Nanobody mutations at a helix and loop surface of an E. coli PapB/FocB regulator

The surface covered by this nanobody consists of helical segments and a short connecting loop on a PapB/FocB family fimbrial expression transcriptional regulator from Escherichia coli. It mixes small and branched hydrophobic side chains with polar and charged ones, and the loop exposes backbone groups that can form hydrogen bonds. All structures here are computed, and whether a mutation helps or hurts binding is a prediction that no experiment has checked.

Target sequence: MDDYVSVCWVEQKIKDGFIPGEMTDTHFNLLVALTTIYSEKVILALRLYLVDGYPRKDACERYNVSPGYFSVCLNRLDRTYRTARVLADYYFQV

Starting nanobody (VHH) sequence: QVQLVESGGGLVQAGGSLRLSCAASGSISSALMTGWYRQAPGKQRELVAAIFFKGITVYADSVKGRFTLSRDNAKNTVYLQMNSLKPEDTAVYYCNVLGGGNYWGQGTQVTVSS

A model of the two together, with the target as the first chain:
């Protein structure tokens, strides 16, 4: 029951964006490397949220990042993630 | 596979400086990310500083203003200049290169005495 749901769980979470604290450090670094995000403050705030699991309000406040800009950059990461998921189908073999 | 060799660690008094080097066996100029992590006893490994392919550099809050990350593409080497060292900086420092794979060095010990 839960094995198939675990795979679908990841895909369902994409609609709302990412789950705080569930992204590994390497995964985060890969997504950042593929984006056009150039602000150190935003990168650190996103890391605090996605990797370390802090609330997004706290992450934005610590690095003095507007909530609107944080959301724009989080959406860029989400778009990159979704694109990478589709692209991976062309490179990975079972 | 890329081999990474760290050097420059050691014992230093608080307020002192060290320069860590990470020599790669292959080109790092096109790596997606190159940087340094550290792990103190009983703590999780944490990011210290990283350079991304597009040139953006990030530093952990605890080291910003004291540590400087740089890269010499001709020598395939990444450097971490550590100034104004504190006992809290005591850790094993690991070089990390992300690109074509996820490569880690063996680590170099930095010990800052008060």
């Amino acid at each position: 029951m839960d094995d198939y749901v675990s795979v679908c769980w990841v895909e369902q979470k994409i609609k709302d964006g990412f789950i705080p604290g569930e992204m590994t450090d390497t995964h985060f670094n890969l997504l950042v490397a593929l984006t056009t995000i150039y602000s150190e403050k935003v990168i650190l705030a996103l890391r605090l949220y996605l990797v370390d699991g802090y609330p997004r309000k706290d992450a934005c406040e610590r690095y003095n990042v507007s909530p609107g800009y944080f959301s724009v950059c989080l959406n860029r990461l989400d778009r990159t993630y979704r694109t990478a998921r589709v692209l991976a189908d062309y490179y990975f073999q079972v | 596979q890329v081999q990474l060799v760290e050097s420059g660690g050691g014992l230093v008094q608080a307020g002192g400086s060290l320069r860590l080097s990470c020599a790669a066996s292959g080109s790092i100029s096109s790596a997606l990310m190159t940087g340094w992590y550290r792990q103190a006893p009983g703590k999780q490994r944490e990011l210290v500083a990283a350079i991304f392919f597009k040139g953006i550099t990030v530093y952990a809050d605890s080291v910003k203003g004291r540590f400087t990350l740089s890269r010499d593409n001709a020598k395939n080497t990444v450097y971490l200049q550590m100034n104004s060292l504190k006992p809290e900086d005591t850790a094993v420092y690991y070089c990390n290169v992300l690109g074509g794979g996820n490569y880690w060095g063996q680590g170099t010990q930095v010990t800052v005495s008060s």

Residues are numbered sequentially along each chain, not by an antibody scheme. In the starting model, the binder's CDR2 lies across the middle of the site: F52 rests on target N29, V32 and A33, K54 reaches the loop, I56 meets target Y38 and I43, and V58 meets target E40 and I43. Binder L32 and M33 in CDR1 touch target A33 and N29, respectively, while L98 in CDR3 covers target T26, N29 and L30. The framework adds polar contacts through Y37, D61 and K64. Each mutant is made from, and compared with, the parent sequence, meaning the best design up to that point.

The F52L mutant underperforms the parent sequence in silico. The binder's phenylalanine lies against target N29, V32 and A33, whereas the leucine version cannot be placed on the target with confidence. Leucine is hydrophobic too, but it is smaller and lacks a flat face, so it may cover this stretch of helix less well.

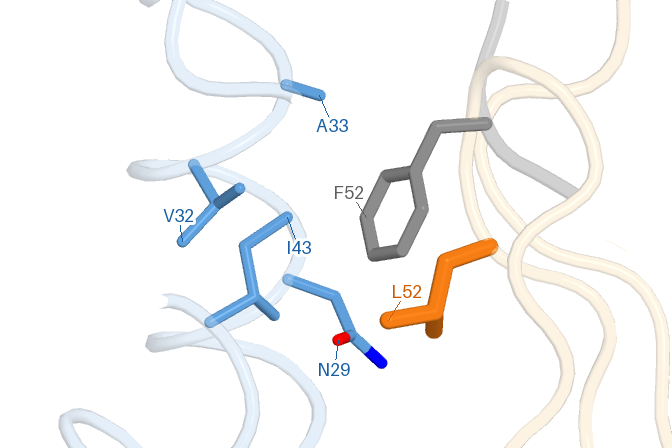
F52L beside target N29, V32, A33 and I43, with the old side chain in gray, the new one in orange and target residues in blue. Each close-up shows one of several predicted models, with close polar atoms joined by dashes; the text goes by what most predictions agree on, which may be fewer bonds.

With L32I and I56L together, predicted binding is weaker. In the parent sequence, binder L32 touches target A33 and binder I56 sits against target Y38 and I43; the mutant yields no reliable bound model. Both swaps preserve size and only move a branch point, which suggests that shape matters at one or both positions.

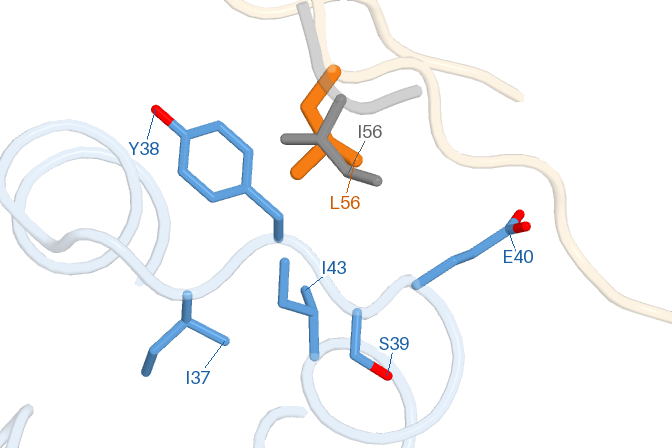
I56L with target I37, Y38, S39, E40 and I43.

Pairing I56T with Y59Q gives a mutant that underperforms in silico. Threonine shortens the side chain facing target Y38 and I43, and glutamine replaces a binder residue that bonds to target E40 through its backbone. The resulting complex is too uncertain to show which contacts survive, and neither mutation can be blamed individually.

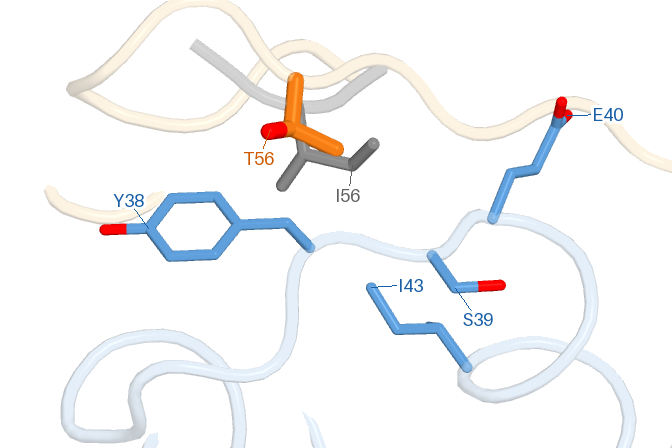
I56T with target Y38, S39, E40 and I43, the mutant overlaid on the parent's pose.

The combination of M33F and F52Y outperforms the parent sequence in silico. Binder F33 leans on target N29, as the methionine did. Binder Y52 keeps the ring contacts with target N29, V32 and A33, adds a hydrogen bond to N29 and reaches target I43, while binder L98 loses touch with N29. Aromatic rings can lie flat against an asparagine amide, and tyrosine also offers a polar partner, so either mutation could plausibly contribute. Both are carried forward in the new parent sequence.

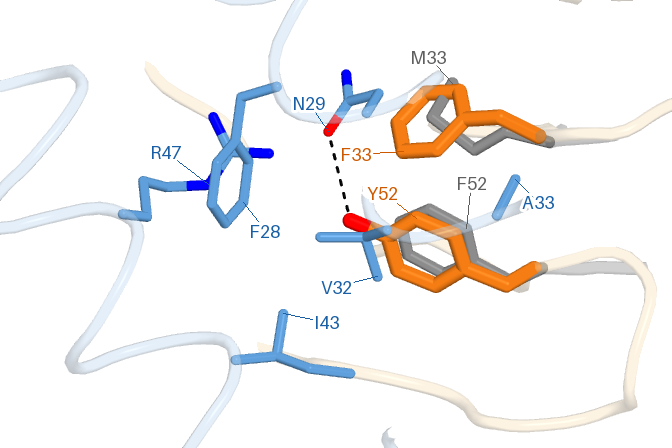
F52Y and M33F among target F28, N29, V32, A33, I43 and R47.

L98T, in CDR3, makes predicted binding weaker. The binder's leucine spans target T26 and L30, but threonine retains only L30. The likely cost is lost nonpolar coverage, since the shorter, more polar side chain no longer bridges these neighboring turns of the helix.

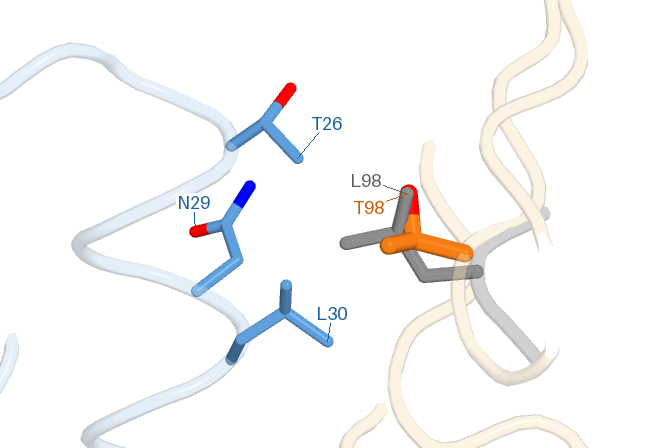
L98T near target T26, N29 and L30.

A mutant carrying Y52F and Y59F performs about as well as the parent sequence in silico. Without its hydroxyl, binder residue 52 gives up the hydrogen bond to target N29 and the contact with target I43, but still covers N29, V32 and A33. Binder F59 keeps the backbone bond to target E40. Elsewhere, binder K54 gains a bond to the backbone of target I37, and binder L32 leaves target A33. The ring at 52 therefore seems to matter more than its hydroxyl, although the other shifts could mask a loss. The parent sequence is retained.

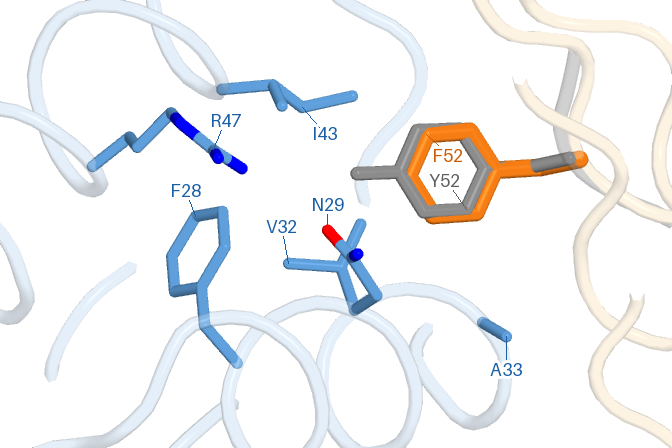
Y52F with target F28, N29, V32, A33, I43 and R47.

For L32I combined with I56D, predicted binding is much weaker. Binder I32 actually touches more of the target than leucine did, adding L30 to A33. Binder D56 stays against target Y38 but loses target I43. A carboxylate is costly to bury beside hydrophobic residues, and the acidic target E40 is close by, so the aspartate is the more likely culprit, though it is not tested alone.

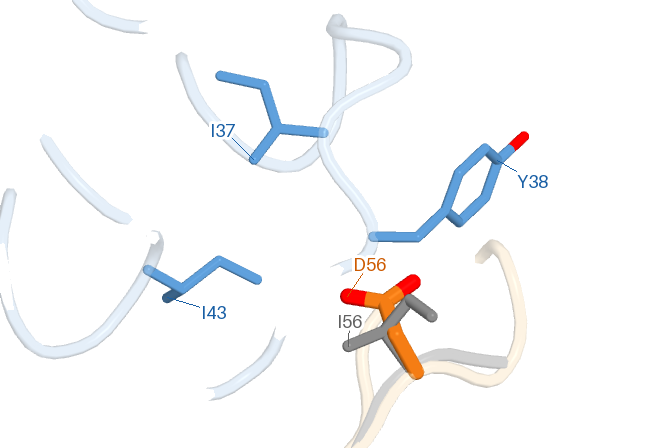
I56D beside target I37, Y38 and I43.

The I56L and N102Q double mutant underperforms in silico. Binder L56 meets target Y38 and I43 just as isoleucine does, and CDR3 residue 102 only grazes target T26 as either asparagine or glutamine. These contacts do not explain the decline. I56L has now appeared in two unfavorable pairs, which casts some suspicion on it without isolating its effect.

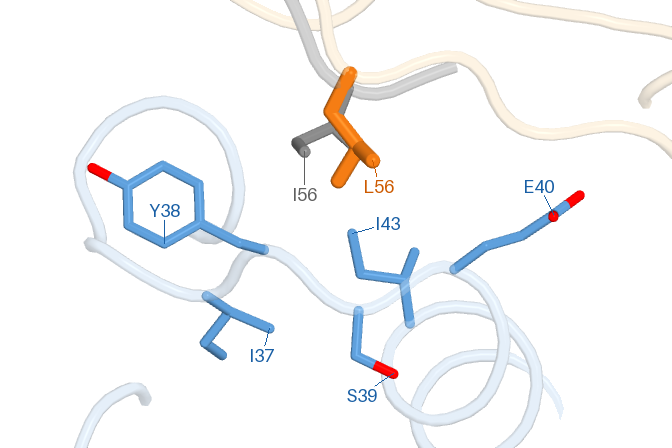
I56L shown against target I37, Y38, S39, E40 and I43.

F33W also leaves predicted binding weaker. Tryptophan at this CDR1 position rests on target N29, as phenylalanine does, and finds no new partner. The larger ring may fit less comfortably, but the contacts themselves show no cause.

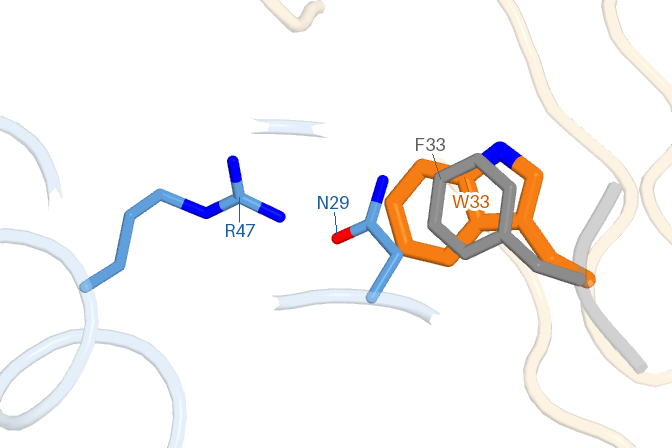
F33W with target N29 and R47.

When F33Y is joined by Y52N, the mutant underperforms by a wide margin in silico. Both parent residues contact target N29, and binder Y52 also covers target V32, A33 and I43. No dependable bound arrangement emerges for the mutant. Asparagine can form hydrogen bonds but cannot supply the broad surface of a ring, which probably matters here; the added hydroxyl at binder position 33 may contribute as well.

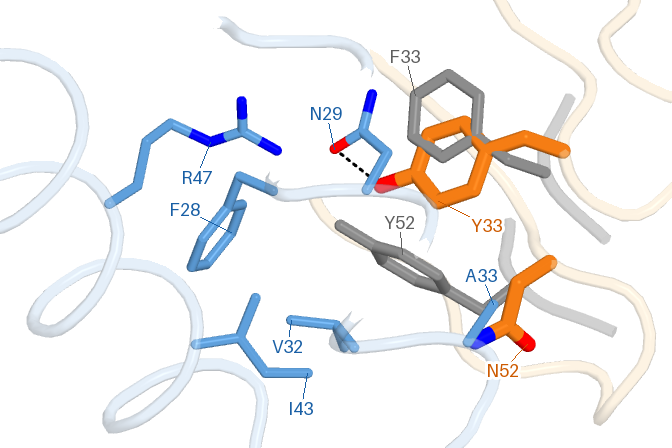
Y52N and F33Y with target F28, N29, V32, A33, I43 and R47.

F33L with Y52I gives much weaker predicted binding. This mutant replaces both binder rings around target N29 with branched aliphatic side chains, and its position on the target is uncertain. Together with F52L, it suggests that hydrophobicity alone is not enough on this part of the helix.

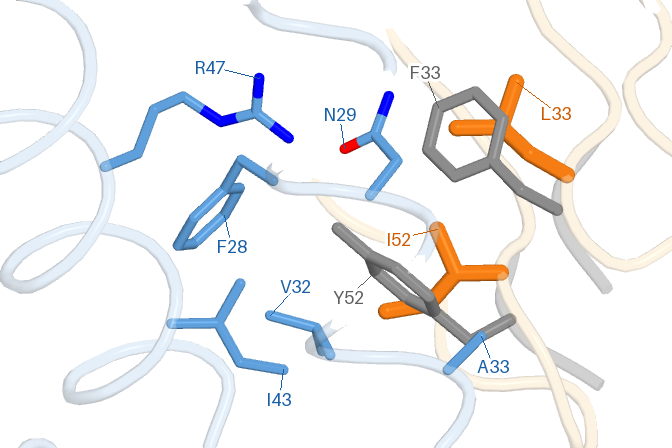
Y52I and F33L with target F28, N29, V32, A33, I43 and R47.

The mutant with Y52V and K54L falls far behind the parent sequence in silico. Valine removes most of the bulk at binder position 52. Leucine cannot reproduce the hydrogen bond that binder K54 donates to the backbone of target T35 while lying against target Y38. With no trustworthy model of the complex the two effects cannot be separated, but every non-aromatic replacement at 52 has come with a predicted loss.

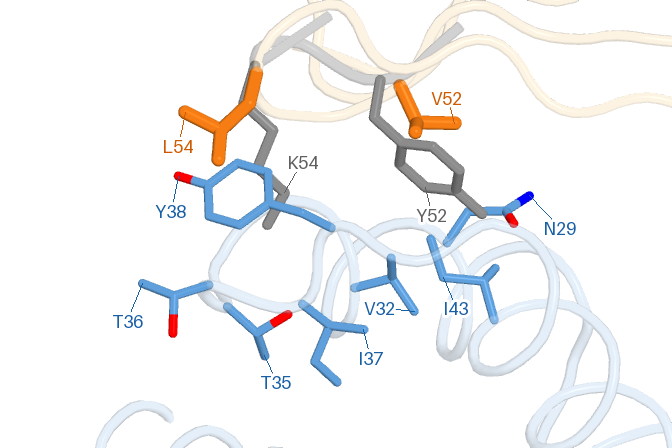
Y52V and K54L with target N29, V32, T35, T36, I37, Y38 and I43, the mutant overlaid on the parent's pose.

Y59S leaves predicted binding essentially unchanged. Serine makes the same hydrogen bond to target E40 as tyrosine, because the bond comes from the binder's main chain. That would explain why even a large reduction in side chain size is tolerated. The mutation is not carried forward.

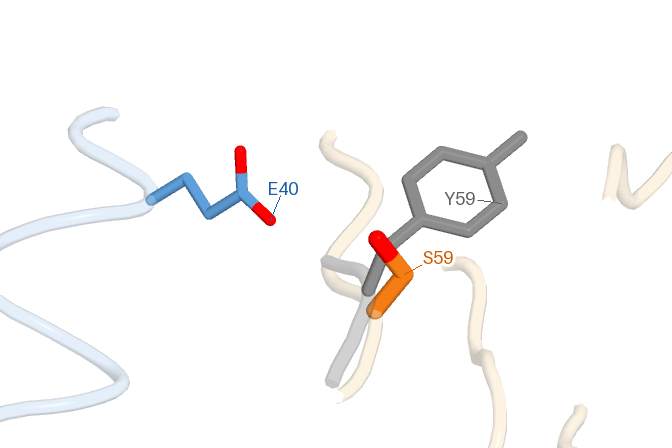
Y59S next to target E40.

S30N, in CDR1, is level with the parent sequence in silico. Neither serine nor asparagine makes lasting contact with the target, so a small polar substitution has little to act on. The binder keeps S30.

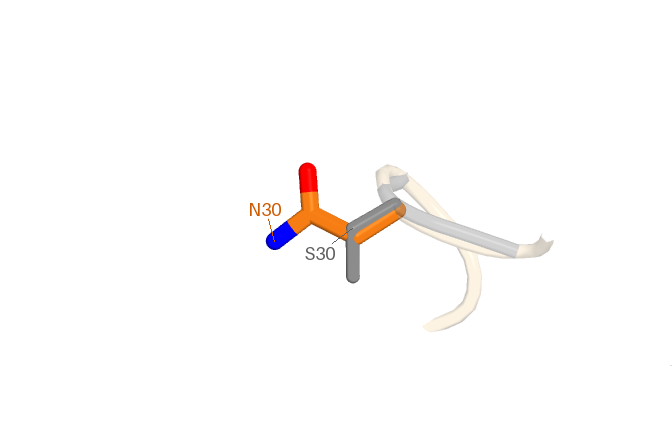
S30N, with no target residue close enough to be drawn.

With V58N, predicted binding is much weaker. The binder's valine nestles against target E40 and I43, and the asparagine mutant has no convincingly defined binding position. Although E40 is charged, its side chain has a nonpolar stem, which can form a hydrophobic patch with I43. An amide there would probably shed water without finding adequate partners in return.

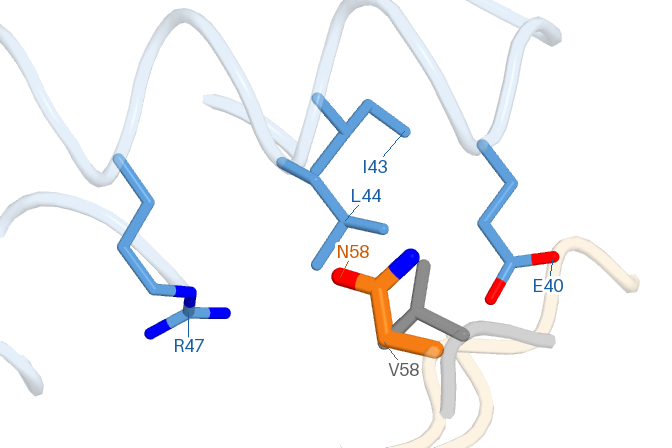
V58N with target E40, I43, L44 and R47.

I56T together with V58I outperforms the parent sequence in silico. Binder T56 remains against target Y38 and gains a hydrogen bond to its backbone, while letting go of target I43. Binder I58 keeps target E40 and I43 and extends to target L44. Binder L32 loses its contact with target A33. The pair may work by placing a hydroxyl at the loop backbone and extra hydrocarbon at the helix. I56T was unfavorable alongside Y59Q in an earlier background, so its value may depend on context, and neither mutation earns the credit alone. Both enter the parent sequence.

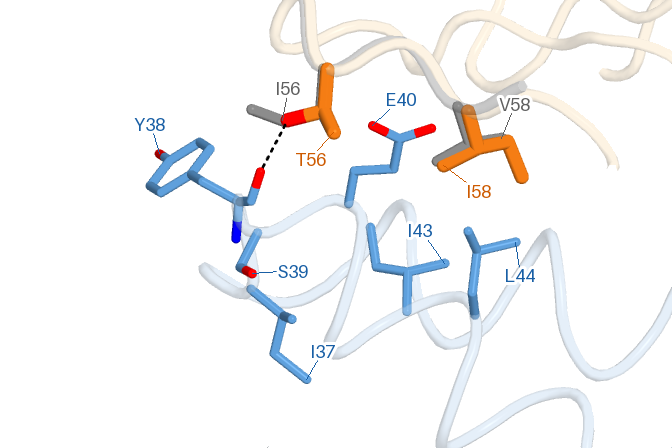
I56T and V58I with target I37, Y38, S39, E40, I43 and L44.

F53I makes predicted binding stronger. The phenylalanine at this CDR2 position has no persistent target contact, and isoleucine only brushes target A33. The clearer differences lie nearby, where binder L32 regains target A33 and binder T56 now touches target I43. The benefit may therefore be indirect, with the smaller side chain letting CDR1 and CDR2 settle against the target. F53I is kept.

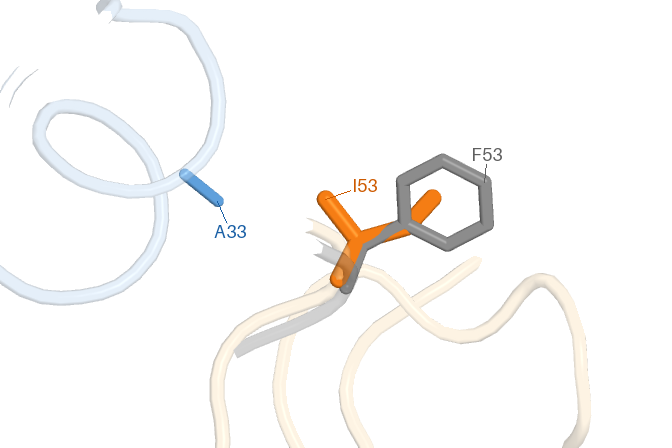
F53I near target A33.

The best design overall carries M33F, F52Y, F53I, I56T and V58I. It far outperforms the starting nanobody in silico, although confidence in its modelled interface is only moderate.

Final sequence: QVQLVESGGGLVQAGGSLRLSCAASGSISSALFTGWYRQAPGKQRELVAAIYIKGTTIYADSVKGRFTLSRDNAKNTVYLQMNSLKPEDTAVYYCNVLGGGNYWGQGTQVTVSS

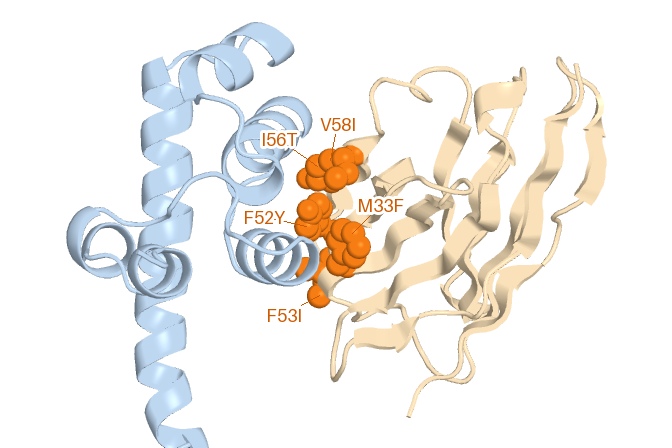
The final complex, with the target in pale blue, the binder in pale orange and side chains that differ from the start as orange spheres.

On this target, the predictions favor an aromatic ring at binder position 52, either tyrosine or phenylalanine, over target N29, V32 and A33, with phenylalanine at binder position 33 also meeting N29. They favor a branched hydrophobic residue at 58 against target E40 and I43, and leucine at 98 across target T26 and L30. At the target's loop, the preferred design offers backbone hydrogen bonds through K54 and T56, the latter accompanied by I58, and has isoleucine in place of phenylalanine at 53. Its framework keeps Y37 bonded to target D25 and N29, D61 paired with target R62 and Y63, and K64 paired with target E40, though none of these was varied. Binder positions 30 and 59 appear to have some freedom. The computed results argue against non-aromatic residues at 52, tryptophan at 33, asparagine at 58 and threonine at 98, and, less directly, against aspartate or leucine at 56.